# Substitutions in a minibinder against a predicted Hyphomicrobiales peroxiredoxin

Target sequence: MHFAISATYGPTDPTRAMLPFIFATSAVQSGDSVTLMLFADAVFTAIEGVGAKLVPVGPPNRYEEIAAHPNVTLMVCKPCVEARGLAASALDKRVKLAGMNEFHAAAKQPDSRVVNF

Starting binder sequence: GALEEIAKILLTADNYRVYEILLYILQNFPTEEAVRVLEEMLEKHPNYKHRESIRRVLEIIKRRLA

Co-folded model of the target and the binder:
């Protein structure tokens, strides 16, 4: 099964910012594949060094595990990044700059489910 | 690295929300590198319009590292 996960919360809400990574962990541990798309302020989580340093209240930090996982495609919204003045060189090298077309394509794959955070 | 890129964004950011989020990141993930980068930014840009906000962030970071 494939999960297309959207995320909109950034580092100023570290618990909500981490929840999509917690879901992705459960998915890959069950043998599923994941497309995780960071929209809006969630793109700040992808700044090099930031995601791994989030301190959620309750859940563990799963950023590094997910960003490195071979069954996860970690995407950041390119227009969102541009609107916020972030250069691609400031982002984690493992992310893919993408748009809504790429998320839509992931969401409509056979045997795909959409989860929004 | 990423701290130098954040400093560059702070110099040019017109959006107050972007500016606030970047300051939040710097305050909540304090490092010796962040102190160095922000001090160099203030030295190289003496007329930066948000200098006082950057000085306040520096004091917070230094206190947390002490």
């Amino acid at each position: 099964m494939h999960f297309a996960i959207s995320a909109t919360y950034g580092p100023t809400d570290p618990t909500r910012a981490m929840l999509p990574f917690i879901f992705a962990t459960s998915a890959v541990q069950s043998g599923d594949s994941v497309t995780l798309m960071l929209f809006a302020d969630a793109v700040f989580t992808a700044i090099e060094g930031v995601g791994a340093k989030l301190v959620p209240v309750g859940p563990p930090n799963r950023y590094e595990e997910i960003a490195a996982h071979p069954n996860v495609t970690l995407m950041v919204c390119k227009p969102c990044v541009e609107a916020r003045g972030l250069a691609a060189s400031a982002l984690d090298k493992r992310v893919k700059l993408a748009g809504m077309n790429e998320f839509h394509a992931a969401a409509k794959q056979p045997d795909s489910r959409v989860v929004n955070f | 690295g990423a701290l130098e890129e954040i400093a560059k964004i702070l110099l040019t950011a017109d959006n107050y929300r972007v500016y606030e989020i970047l300051l939040y990141i710097l305050q909540n993930f304090p490092t010796e590198e962040a102190v160095r980068v922000l001090e160099e930014m203030l030295e190289k840009h003496p007329n930066y319009k948000h200098r006082e906000s950057i000085r306040r962030v520096l004091e917070i970071i230094k206190r947390r590292l002490a």

The target was a predicted peroxiredoxin from Hyphomicrobiales, possibly a single domain of the protein. The site centred on the target's aromatic F44, flanked by P11 and T12, the stretch from I47 to L54, and the stretch from R84 to A90. Much of it lay in loops, and it mixed nonpolar side chains with charged ones such as D41 and R84.

The 66-residue binder met this surface mainly through its first two helices. On helix 1, A2, E5 and I9 rested against target E48, A90 and G85/L86, respectively. On helix 2, V18, I21, L22 and I25 surrounded target F44, R17 formed a salt bridge with target D41, and Y24 lay over target P11 and T12. In the following loop, F29 reached target K53 and L54.

All structures and binding outcomes here were computational predictions, and none was measured. Each design was compared with the parent sequence, meaning the best one up to that point.

## V18->S, Y24->F and F29->H

Together, V18->S, Y24->F and F29->H were predicted to be neutral. S18 stayed against target F44 and R84 and added a hydrogen bond to the R84 backbone. F24 covered target P11 and T12 as tyrosine had, while the more polar H29 kept target K53 but lost L54. Small gains and losses may have cancelled. The starting sequence remained the parent.

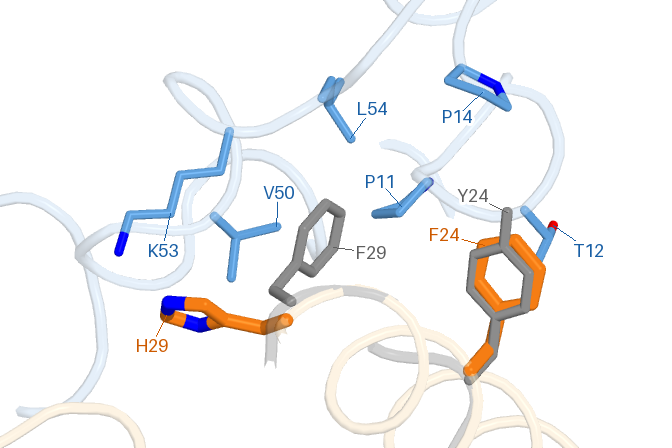
F29->H and Y24->F near target P11, T12, K53 and L54, with old side chains in gray, new ones in orange and target residues in blue. Only one of the repeated predictions is pictured each time, with dashes for its possible hydrogen bonds; the discussion ignores those that don't recur across predictions.

## E5->Q, I25->V and F29->I

No appreciable change in affinity was expected from E5->Q, I25->V and F29->I. Q5 dropped the negative charge but still lay against target A90. The shorter V25 kept target P11 and traded F44 for V50, and I29 kept target K53 and traded L54 for V50. Nonpolar contact seemed to have been redistributed rather than increased, and the substitutions were not kept.

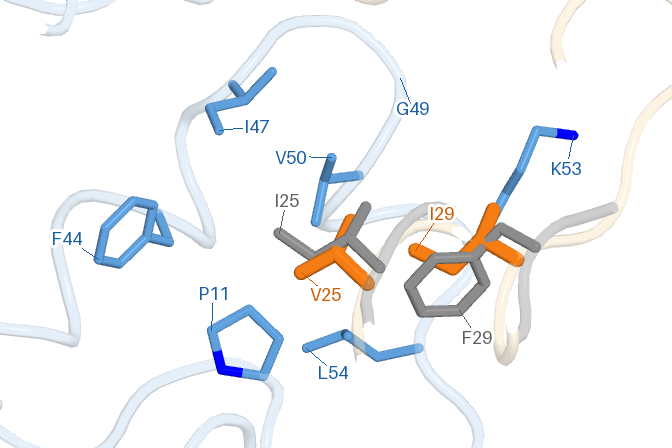
F29->I and I25->V with target P11, F44, V50, K53 and L54.

## I6->V, A13->Q and D14->K

The design with I6->V, A13->Q and D14->K was expected to enhance affinity greatly. I6 had only grazed target I47, whereas the smaller V6 settled against it. In the loop after helix 1, A13 had made no stable contact, but Q13 was long and polar enough to hydrogen-bond to the backbone of target R84. K14, like the aspartate it replaced, had no lasting partner on the target.

Unchanged residues also shifted. Binder A2 gained target A90, E5 hydrogen-bonded to target S89, and Y24 to the backbone of target P11. Meanwhile V18 and L22 eased away from target F44, I21 left target D41, and F29 now lay on target V50 and K53. This suggested a better overall seating of the binder, though no single substitution could be credited. All three were carried forward as the new parent sequence.

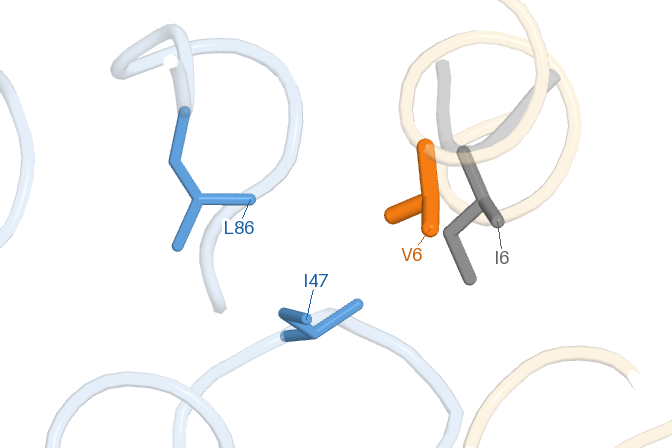
I6->V beside target I47 and L86.

## I9->L, F29->T and K49->R

I9->L, F29->T and K49->R were predicted to be strongly deleterious. L9 preserved the contacts with target G85 and L86, and binder position 49 stayed out of the interface. The small, polar T29 kept target K53 but lost V50. Farther off, the hydrogen bonds from E5 to target S89 and from Q13 to target R84 disappeared, and V18 moved from target R84 to F44. A weaker hold at the edge may have let the binder shift. The parent sequence was retained.

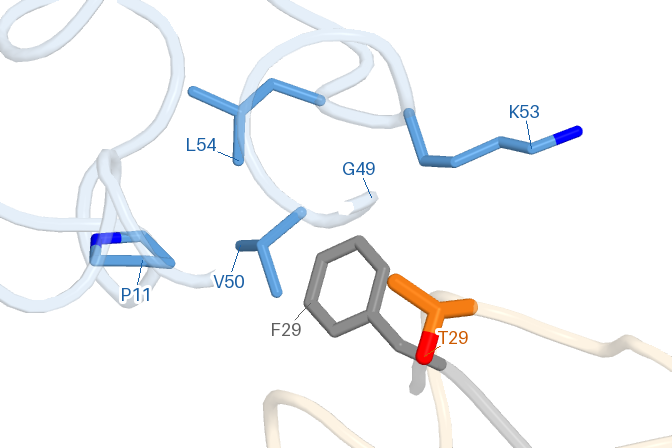
F29->T with target V50, K53 and L54.

## A2->L, V6->Y and Q13->N

A large reduction in affinity was expected for A2->L, V6->Y and Q13->N, and the design was dropped. No reliable bound arrangement emerged, so its contacts could not be read. In the parent, A2 had fitted against target E48 and A90, and V6 against target I47. Larger side chains could have crowded that face, and asparagine may have been too short to reach the target R84 backbone.

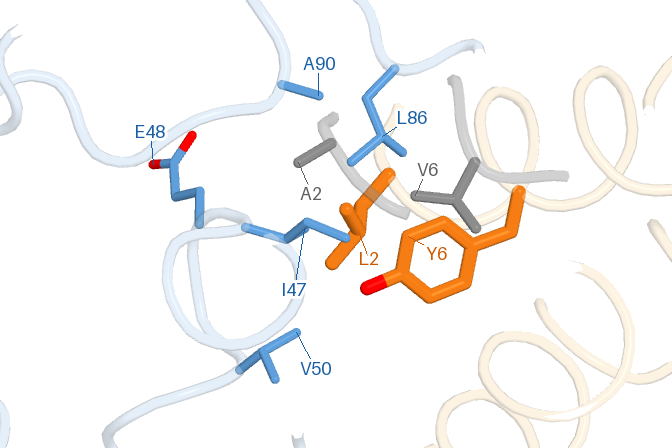
A2->L and V6->Y near target I47, E48 and A90.

## A2->W, E5->L and V6->W

Combining A2->W, E5->L and V6->W was predicted to be highly deleterious. W6 still met target I47, but W2 found no stable contact. L5 touched target A90 without glutamate's hydrogen bonds to S89 and the A90 backbone. Binder I9 lost target G85, Y24 lost its hydrogen bond, and R17 came close to the like-charged target R84. The bulky indole rings probably displaced helix 1, and the parent sequence stood.

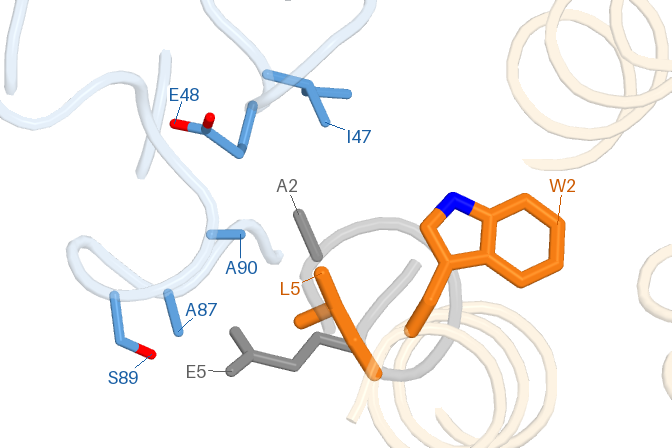
E5->L and A2->W with target I47, E48, S89 and A90.

## V18->S, Y24->F and M41->V

V18->S, Y24->F and M41->V were expected to reduce affinity sharply. S18 only skimmed target F44 and R84, and F24 kept its ring on target P11 and T12 but had no hydroxyl to bond with the P11 backbone. Binder position 41, in helix 3, made no steady contact either way, and E5 lost its bond to target S89.

The first two substitutions had been tolerated in the starting sequence, where Y24 had no such hydrogen bond to lose. That might explain the difference, although M41->V could also have disturbed the binder's fold. None was kept.

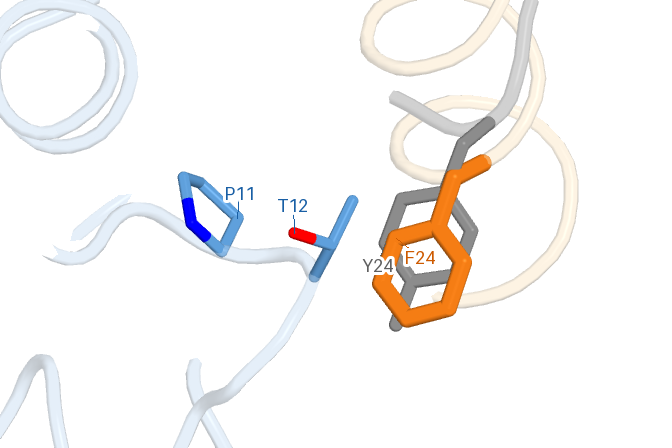
Y24->F over target P11 and T12.

## A2->I, V6->I and F29->I

Predicted affinity fell steeply with A2->I, V6->I and F29->I, so the parent sequence was unchanged. I29 preserved the contacts with target V50 and K53. On helix 1, however, I2 traded target E48 for I47, while I6 lost hold of I47. Binder V18 and L22 returned to target F44 and Y24 lost its hydrogen bond, much as in the starting complex. Added bulk on helix 1 may have undone the parent's seating.

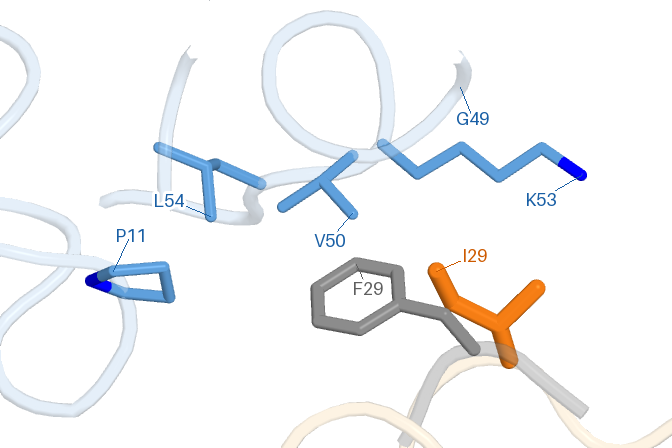
F29->I beside target V50 and K53.

## V18->I, I21->A and F29->V

The set V18->I, I21->A and F29->V was predicted to be very deleterious. I18 still lay against target R84, and V29 against target V50 and K53. A21 kept target F44 but no longer reached T12. Elsewhere, V6 left target I47, and the bonds from E5 to target S89 and Q13 to target R84 broke. Shortening a central nonpolar side chain plausibly loosened the wider interface. The design was set aside.

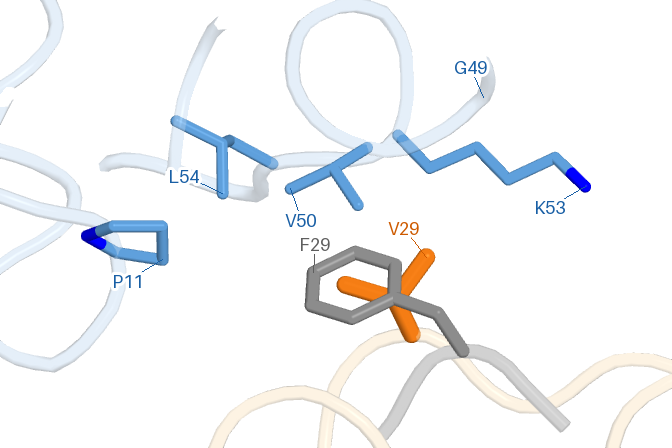
F29->V with target V50, K53 and L54.

## Q13->N, V18->S and I54->V

Q13->N, V18->S and I54->V were expected to reduce affinity substantially. N13, one methylene shorter than glutamine, merely brushed target R84 and made no backbone hydrogen bond. S18 likewise had only marginal contact with target F44 and R84, and binder position 54, in helix 4, made no stable contact. V6 lost target I47, and the bonds from E5 to target S89 and Y24 to target P11 vanished. Holding target R84 appeared to require reach, and the parent sequence was kept.

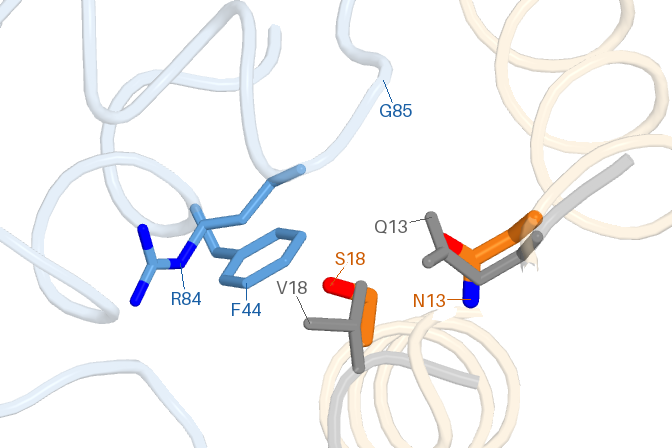
V18->S and Q13->N near target F44, R84 and G85.

## I9->A, L22->I and I25->T

A strongly deleterious effect was predicted for I9->A, L22->I and I25->T. I22 made firmer contact with target F44 than leucine had, but the smaller, polar T25 only grazed target F44 and V50. A9 gave up the packing against target G85 and L86. Although V6 picked up target L86, Y24 lost its hydrogen bond. The loss of nonpolar surface on both helices probably outweighed the gains, and nothing was carried forward.

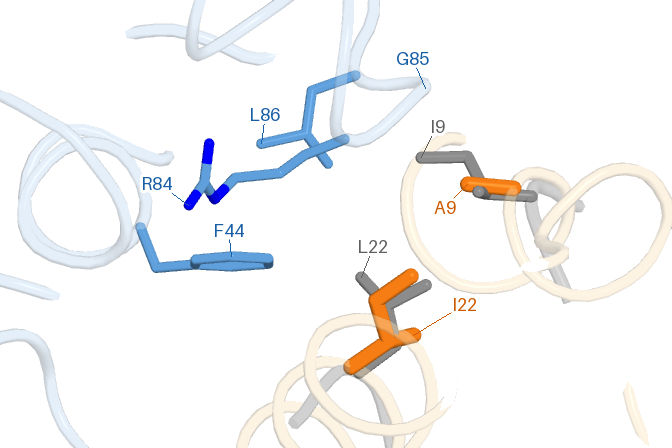
I9->A and L22->I with target F44, R84, G85 and L86.

## E5->Y, I9->F and F29->W

With E5->Y, I9->F and F29->W, affinity was expected to drop considerably. Y5 hydrogen-bonded to the backbone of target A87 and touched A90, but left S89. F9 kept target G85 without L86, and W29 added target G49 to V50 and K53. Binder A2 lost target A90, and Y24 lost its hydrogen bond. The larger rings seemed to gain local contacts at a cost to the overall fit. The parent sequence stayed in place.

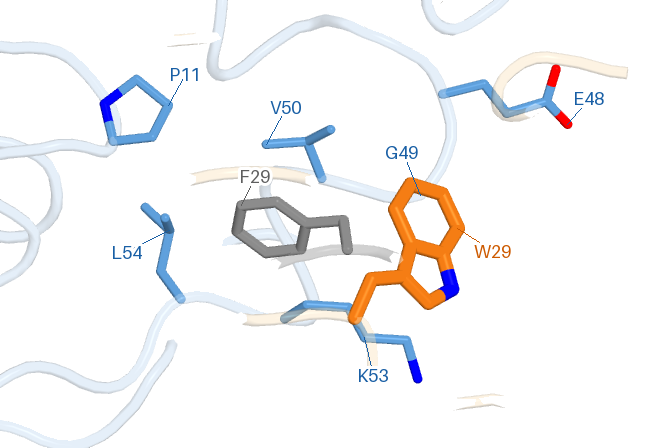
F29->W beside target G49, V50 and K53.

## A2->L, I9->A and F29->V

A2->L, I9->A and F29->V were predicted to be markedly deleterious and were not adopted. L2 moved from target E48 and A90 to I47 and V50, while V6 lost target I47. A9 had no stable contact, and V29 held only target K53. The bonds from E5 to target S89 and Y24 to target P11 also went. More bulk at position 2 and less at position 9 may have tilted helix 1.

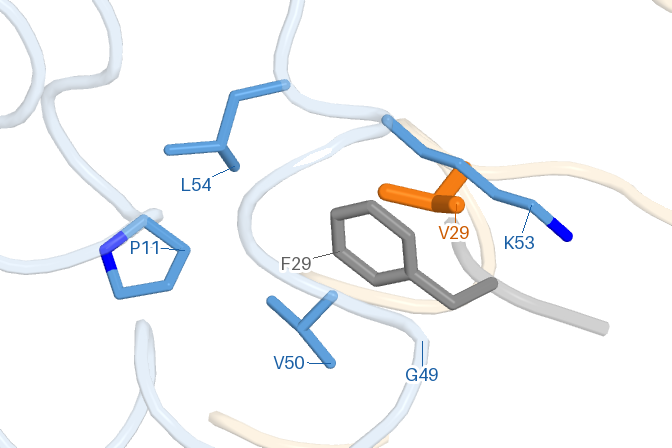
F29->V near target V50, K53 and L54.

## E5->G, I9->L and Y24->N

The design carrying E5->G, I9->L and Y24->N was expected to reduce affinity severely. Glycine removed the contacts with target S89 and A90 and may also have destabilized helix 1. L9 kept target L86 but not G85, and A2 lost target A90. Without a ring, N24 touched target T12 but neither covered nor bonded to P11. Both flanks of the interface thus appeared weakened, and the parent sequence was retained.

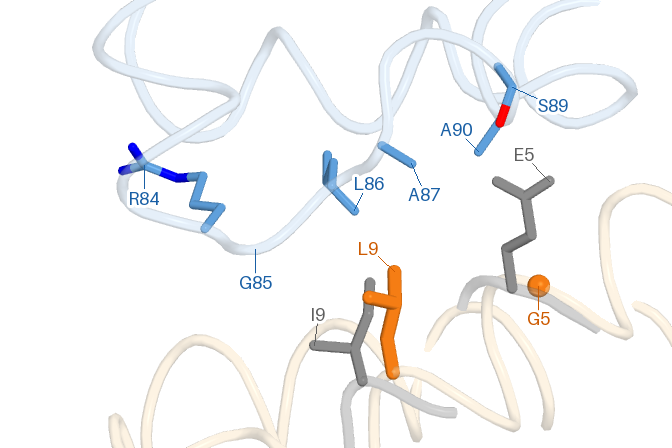
I9->L and E5->G with target G85, L86, S89 and A90.

## E5->Q, I9->V and V18->Q

For E5->Q, I9->V and V18->Q, the prediction was strongly deleterious. Q5 touched target A90 but lost S89 and glutamate's hydrogen bonds, and A2 lost target A90. V9 kept target G85 and L86, while Q18 spanned target F44 and R84, possibly placing its amide in an unfavorably nonpolar setting. These modest changes did not fully explain the size of the loss. The design was discarded.

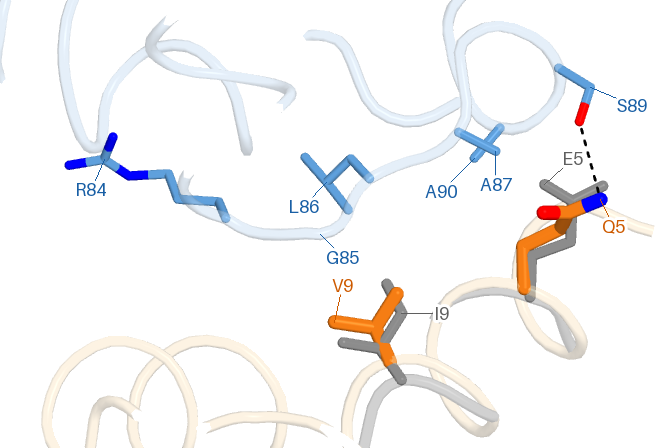
E5->Q and I9->V beside target G85, L86, S89 and A90.

## L3->M, E5->I and I9->L

L3->M, E5->I and I9->L were predicted to be beneficial. M3 brushed target I47 and E48, as leucine had, and also V50. I5 gave up glutamate's hydrogen bonds but stayed against both target S89 and A90, which no other replacement at that position had done. L9 kept target G85 without L86. On helix 2, I21 regained target D41 and I25 regained target P11, while the Q13 and Y24 hydrogen bonds survived.

Close nonpolar contact at position 5 could apparently stand in for polar bonds. The gain could not be assigned to one substitution, however, and I9->L had also appeared in two poorer designs. All three were carried forward.

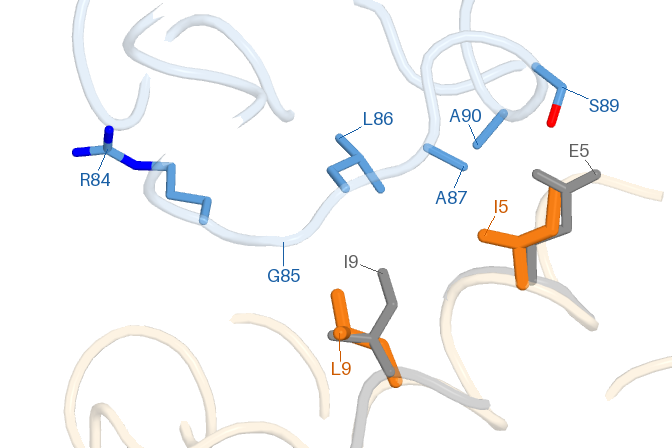
E5->I and I9->L with target G85, L86, S89 and A90.

## The resulting binder

This last design was the best overall. It combined L3->M, E5->I, I6->V, I9->L, A13->Q and D14->K, had a confidently modelled interface, and was expected to have much higher affinity than the starting binder.

Final binder sequence: GAMEIVAKLLLTQKNYRVYEILLYILQNFPTEEAVRVLEEMLEKHPNYKHRESIRRVLEIIKRRLA

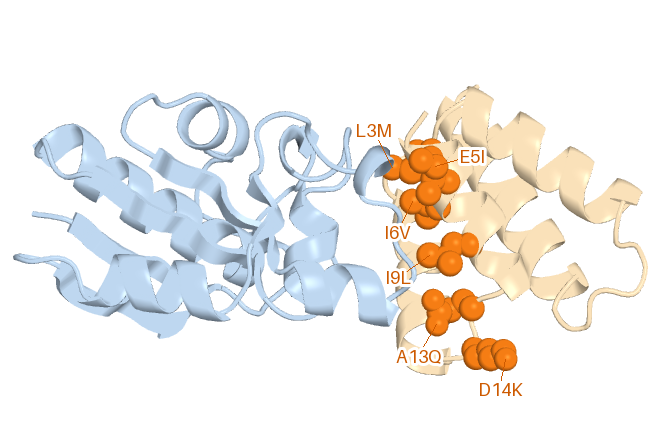
The whole final complex, with the target in pale blue, the binder in pale orange and side chains that differ from the start as orange spheres.

## What the predictions favored at this site

Because substitutions always came in groups, these preferences were inferred from recurring patterns. On binder helix 1, the predictions favored a close fit: a small A2 against target E48 and A90, a compact V6 against target I47, and leucine or isoleucine at position 9 against target G85. Position 5 did best when it held both target S89 and A90, as isoleucine and glutamate did.

On helix 2, they favored nonpolar I21 and I25 over target F44 and its neighbours, with V18 against target R84. Q13 and Y24 supplied the length and polar groups to bond with the backbones of target R84 and P11. The salt bridge from R17 to target D41 persisted, though R17 was never varied. F29 covered target P11, V50, K53 and L54, and no design replacing it improved on its parent.

The changes to avoid were added bulk at binder positions 2 and 6, aromatic rings at 5 and 9, glycine at 5, and alanine at 9 or 21. Shortening Q13, removing the Y24 hydroxyl once it was bonded, or making positions 18 and 25 polar in the improved interface also accompanied predicted losses. Extra contact between L22 and target F44 recurred in poorer designs, so it was no guide to higher predicted affinity.